# Designing a minibinder for a periplasmic heavy metal sensor

The target is a periplasmic heavy metal sensor from Acidipila sp. EB88, or possibly one domain of it.

Target sequence: MSPDRELEHLTKALNLSSDQQAQIKPILQDRQTQMMQIHEDTSTARPDKMAKMKSLDEASNSKLEAVLTADQKPKYEKMIADRKARMQEMRESHQNGGDAQPQ

The site is mostly helical, rich in methionine and arginine, and includes the target's N-terminus. The binder has 68 residues.

Starting binder: NEEEEAESSEGKTPAEQRAEALAVARKILANPVFRGMSREFLIFFLLTFQVYSPDEIDRILEAIKELA

Modelled complex:
């Protein structure tokens, strides 16, 4: 699963230049590589993996913002906020799906 | 034969939506890393890194259950 889908989405939403696309693509690729490493790390418990994943996402967002113009940054921050809201909504809709551990 | 250019860009039928969800689900199940992901981690990945909509993700998760 390639980061090209996300890069295309960002390009359309933010009107990224070719130079910005070239700088952002490796950021997205590195994020996906690190996500795979976090998941494959058998020494990390599942809640800690999710915490590491959230930290990875935040670091990657900061790297993307460094590539963006002052006009693009607020649009990107809104995209992040919208995704966080959708993530929270999906967590709540799926939270009853056996995540609770009976004794 | 009728022309097929109508509604080719966004208006997907339920059968097309299901076929796409199954295709993504098969890619996930074929990769041991993705197959072992918790549901929350997988939702995070599909939503944030792959930019699927919540409706698409729900269909993908259902397709995974059907194929698994």

Every structure and binding outcome here is computed rather than measured. Each step mutates the running best, initially the starting binder, and is compared with it.

## Step 1: R39Q, Q50W, L61V

Q: Are R39Q, Q50W and L61V predicted to let the binder engage the target more strongly?

A: No, less strongly. Binder R39 lies against target H94, which L61 only grazes, while binder Q50 touches target M1 and hydrogen-bonds with S2 and R5. The variant cannot be placed reliably, so its contacts offer no explanation.

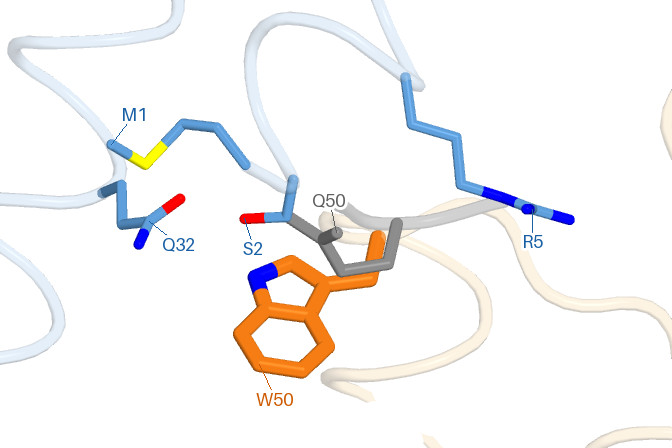
Q50W near target M1, S2 and R5, with the old side chain gray, the new one orange and target residues blue. Dashes in these pictures mark polar contacts in a single prediction; the description keeps to bonds found in a majority of the models.

## Step 2: G36A, E40K, L61N

Q: Would you keep the G36A, E40K, L61N variant or drop it?

A: Drop it; predicted binding suffers, and no dependable pose emerges. Binder G36 and L61 have only marginal contacts, but binder E40 forms a salt bridge with target R91. Lysine could turn that attraction into repulsion, though it is not tested alone.

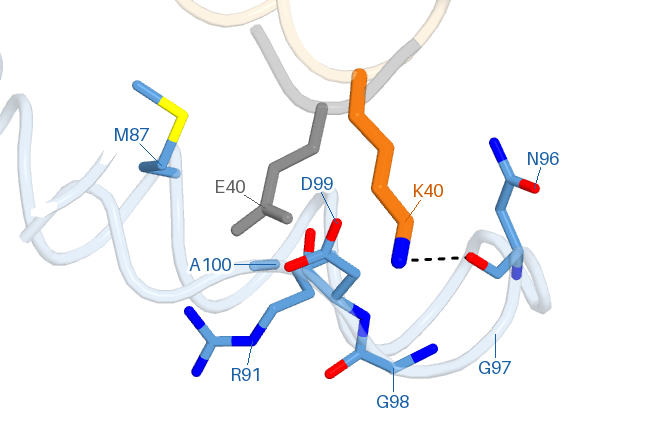
E40K near target M87 and R91.

## Step 3: Q50Y

Q: In which direction does Q50Y push predicted binding?

A: Downward. This single change in helix 3 leaves the pose uncertain. Glutamine's fit against target M1, S2 and R5 may be hard for a bulky ring to reproduce.

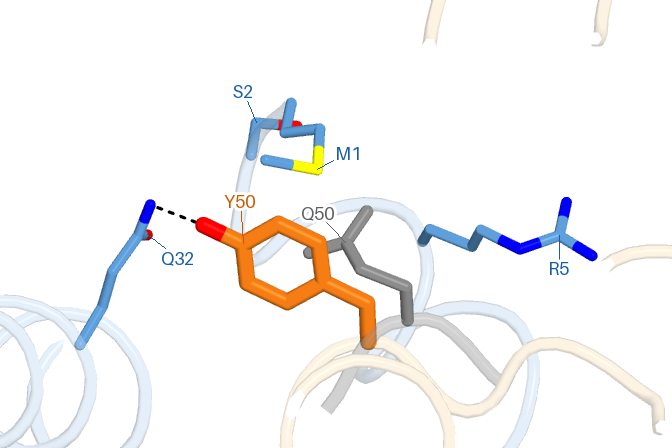
Q50Y near target M1, S2 and R5.

## Step 4: V51R

Q: Does V51R bring about stronger predicted binding than that of the running best?

A: No; it roughly matches, so valine stays. Arginine in this binder loop retains the contacts with target R5, E6 and H9 and adds a salt bridge to E6. It also brings positive charge near target R31 and R83, which may cancel the benefit.

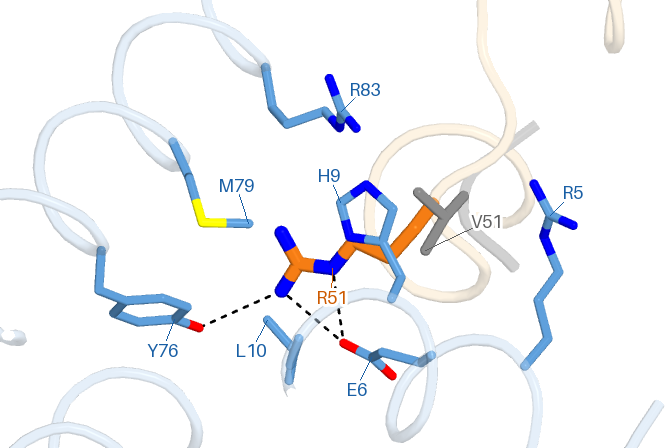
V51R near target E6, H9 and R83.

## Step 5: I43V

Q: How would you summarise the predicted binding consequence of I43V?

A: Essentially unaltered binding, and isoleucine stays. The smaller valine in helix 3 loses target H94 but holds M87 and M90, while binder T48 gains packing on target R83. The H94 contact appears dispensable here.

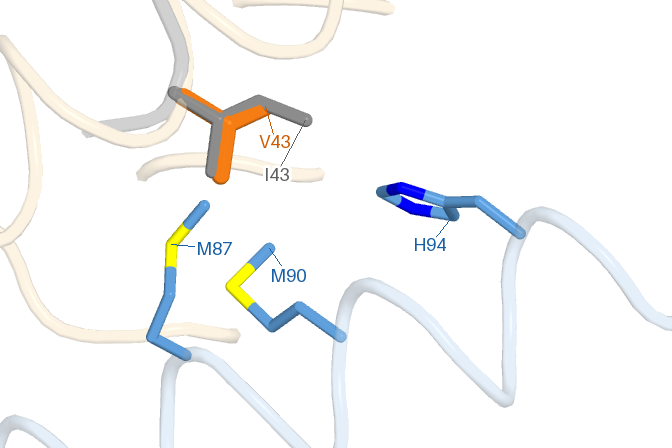
I43V near target M87, M90 and H94.

## Step 6: I28L, F34Y, E56K

Q: Should I28L, F34Y and E56K make the modelled binder engage more strongly?

A: No, less strongly, and without a trustworthy pose. Binder I28 has no steady contact, F34 rests on target M1, and E56 pairs with target R5. Reversing that charge is a plausible cause, but the three mutations cannot be separated.

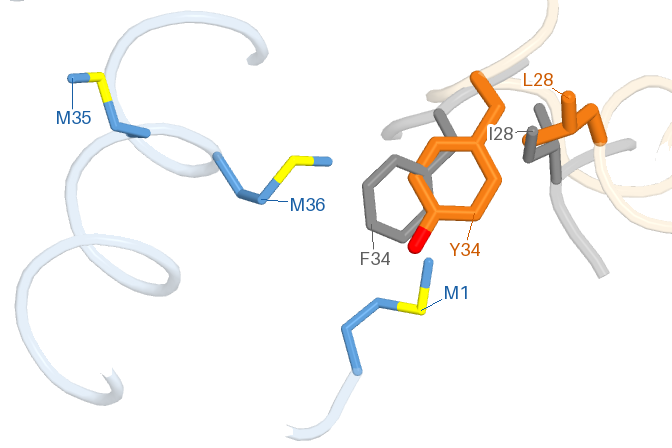
F34Y and I28L near target M1, M35 and M36.

## Step 7: F41E, T48N, V51N

Q: Would you keep or drop F41E, T48N and V51N?

A: Keep them; predicted binding improves, making this the running best. Binder F41 in helix 3 sits among target M35, M50 and M53. Glutamate gives up M35 but reaches H39 and forms a salt bridge with R46.

Binder N48 preserves a backbone hydrogen bond with target R83, and N51 trades packing on target E6 for hydrogen bonds to H9 and R83. Polar partners seem to suit these basic surroundings, although the credit belongs to the set.

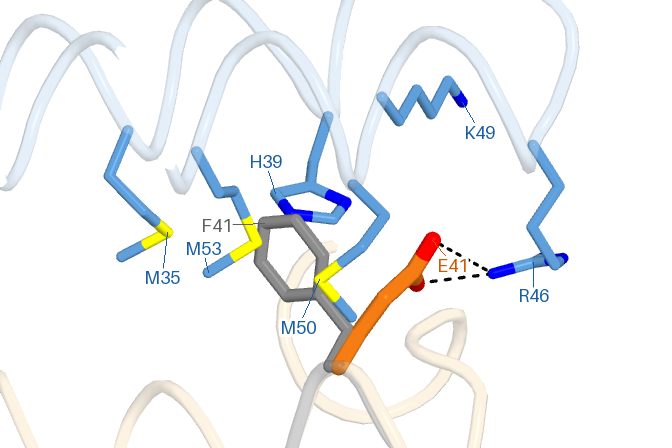
F41E near target H39, R46, M50 and M53.

## Step 8: F44M, F49V, L61H

Q: Which way do F44M, F49V and L61H push predicted binding?

A: Sharply downward. In helix 3, binder F44 covers target M50, M53, K54, D57 and M87, and F49 covers R31, M35, L56 and D57. Binder L61 is peripheral. Removing both rings may hollow out the interface, but no reliable pose is available to confirm it.

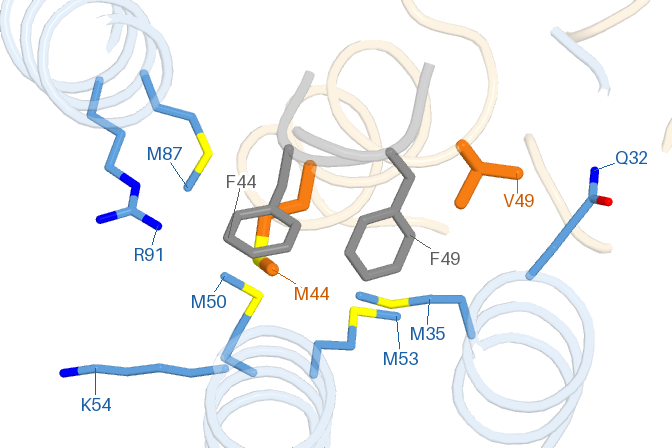
F49V and F44M near target M35, M50, M53 and M87.

## Step 9: V33T

Q: Does V33T yield stronger computed binding than the running best?

A: No; the two are about level, so valine stays. In helix 2, similarly shaped threonine keeps the packing on target M36, H39 and E40 and adds a hydrogen bond to that glutamate. The bond may merely replace one with water.

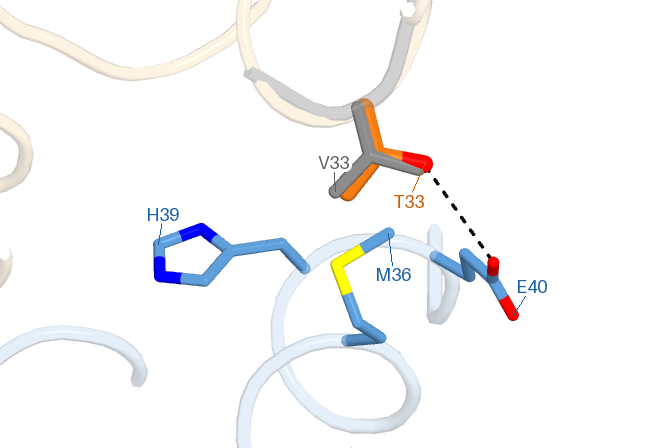
V33T near target M36, H39 and E40.

## Step 10: V24T, E40D, F49Q

Q: What is the predicted binding consequence of V24T, E40D and F49Q?

A: Reduced binding. Binder T24 still touches target M1, but the shorter D40 loses the salt bridge to target R91. Binder Q49 gains a hydrogen bond to target D57 while giving up packing on M35 and L56. Either loss could be responsible.

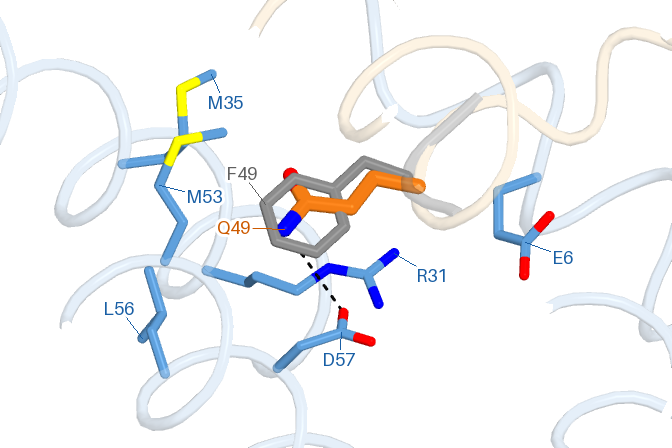
F49Q near target R31, M35, L56 and D57.

## Step 11: F49H

Q: Is F49H expected to let the binder engage more strongly?

A: Yes, more strongly, and it joins the running best. Histidine loses the target L56 contact and a backbone bond with R31, yet still packs against R31, M35 and D57 and now hydrogen-bonds to D57. Unlike glutamine, it makes that bond while keeping M35, suggesting that a polar ring suits this spot.

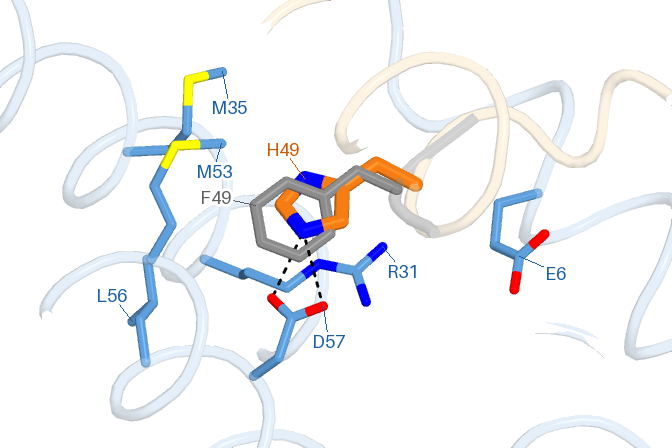
F49H near target R31, M35 and D57.

## Step 12: M37F

Q: Would you keep M37F or drop it?

A: Keep it; modelled binding improves. Methionine in this binder loop touches target M35 and H39. Phenylalanine adds M36, which binder F45 now also reaches. Broader packing on the methionines probably outweighs the lost contacts of binder R39 with target H94 and binder E41 with target M50.

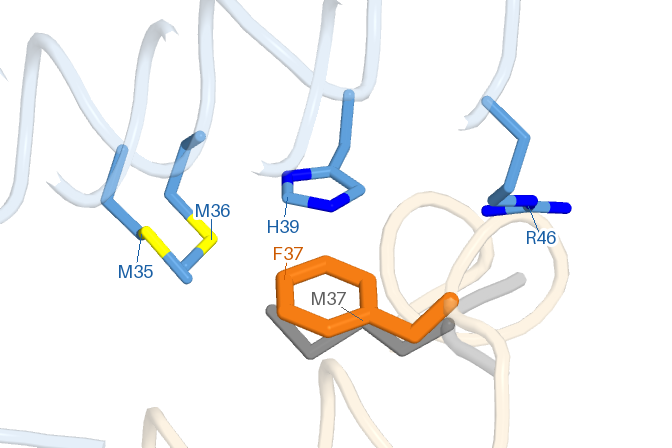
M37F near target M35, M36 and H39.

## Step 13: E41W

Q: In which direction does E41W move predicted binding?

A: Steeply downward. Tryptophan packs against target M35, K49, M50 and M53, but forfeits glutamate's salt bridge to R46 and hydrogen bond to H39. Binder G36 and S38 lose target R46 too. Extra hydrophobic contact apparently cannot replace this polar anchor.

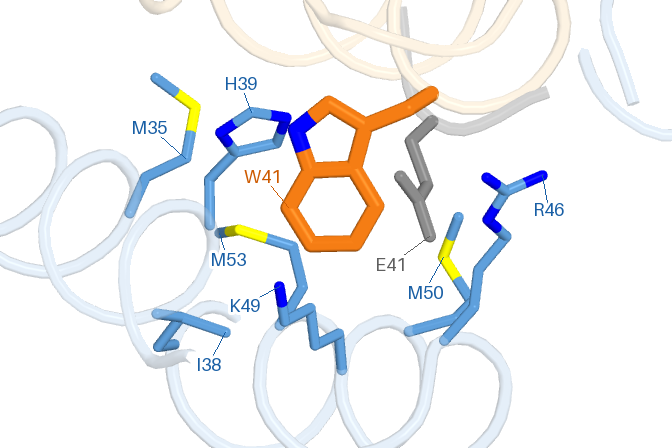
E41W near target H39, R46, M50 and M53.

## Step 14: N1S, G36Y, L47I

Q: Do N1S, G36Y and L47I bring about stronger predicted binding?

A: Yes, stronger binding is predicted, and all three carry forward. Binder position 1 has no steady contact before or after. In helix 2, Y36 retains the backbone bond with target R46 and adds packing on H39 and T42. In helix 3, I47 extends leucine's contacts with target R86 and M87 to R83 and M90. Either expansion could explain the gain.

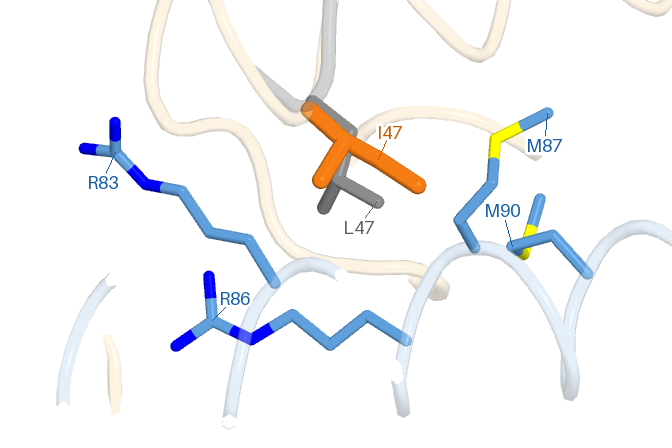
L47I near target R83, R86, M87 and M90.

## Step 15: F34L, H49F, N51P

Q: How would you sum up the predicted effect of F34L, H49F and N51P?

A: Greatly reduced binding. Binder L34 loses target M36, F49 cannot hydrogen-bond to target D57, and P51 loses the bonds to target H9 and R83. Binder Y36 also slips off target H39 and T42. Undoing F49H probably contributes, but need not explain the whole fall.

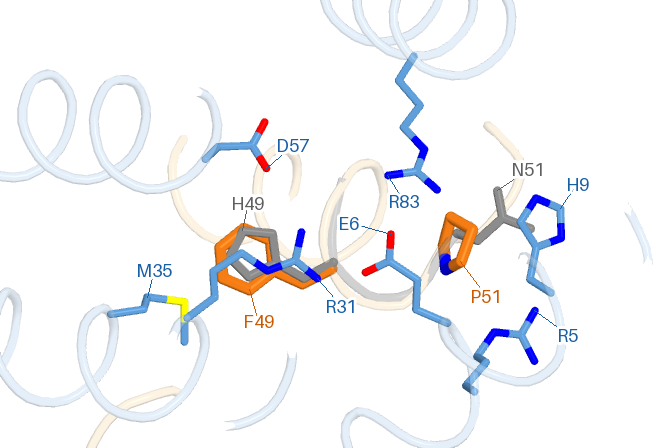
N51P and H49F near target H9, R31, D57 and R83.

## Step 16: N48Y, P54W, I57M

Q: Will N48Y, P54W and I57M strengthen engagement in the prediction?

A: No, it becomes much weaker. Binder N48 has a backbone bond with target R83, while in helix 4, P54 meets target R86 and M90, and I57 meets M90. Two large rings might crowd this face, but the pose is too uncertain to tell.

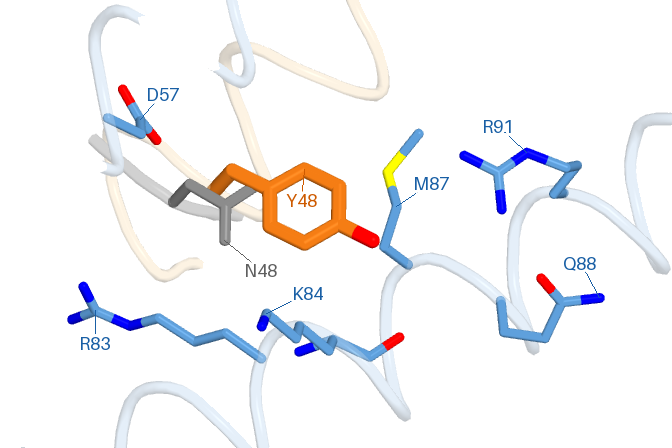
N48Y near target D57, R83 and M87, with the variant laid onto the earlier design's pose.

## Step 17: N31Q, Q50E, E56D

Q: Would you keep or drop N31Q, Q50E and E56D?

A: Drop them; computed binding suffers. Binder position 31 remains marginal. Binder E50 loses the hydrogen bond to the target S2 backbone, and the shorter D56 loses the salt bridge to target R5. Both changes may loosen the hold on the target's N-terminus.

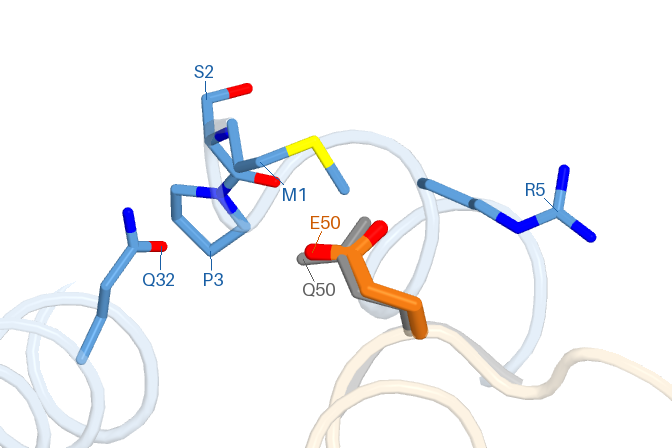
Q50E near target M1, S2 and R5.

## The resulting design

The overall best comes from step 14 and carries N1S, G36Y, M37F, F41E, L47I, T48N, F49H and V51N. It is predicted to bind far better than the start, with a confidently modelled interface.

Final binder: SEEEEAESSEGKTPAEQRAEALAVARKILANPVFRYFSREELIFFLINHQNYSPDEIDRILEAIKELA

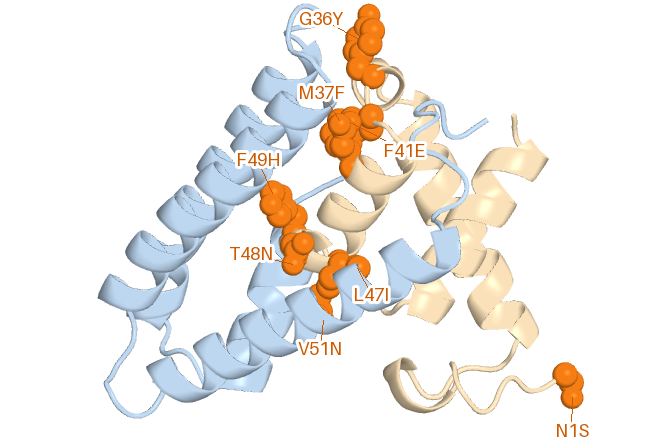
The final complex, with the target pale blue, the binder pale orange and side chains that differ from the start as orange spheres.

## What this target wants

The predictions favor hydrophobic packing on the target's methionines, led by binder helix 3. Binder F34, F37, F44 and F45 cover target M1, M35, M36 and M53, while I43, I47, P54 and I57 meet M87 or M90. Binder Y36 extends the packing to target H39 and T42.

Around this core, they favor well-placed polar groups: binder glutamates 40, 41 and 56 for target R91, R46 and R5, binder H49 for target D57, Q50 for the target's N-terminus, and N51 for target H9 and R83. Single mutations support F37, E41, H49 and Q50 most directly, while other preferences rest on contacts and combined changes. Binder position 33 tolerates threonine, and 43 tolerates valine.

The predictions disfavor large aromatics at binder positions 41 and 50. Less certainly, they argue against reversing or shortening glutamates 40 and 56, or removing the rings at 44 and 49.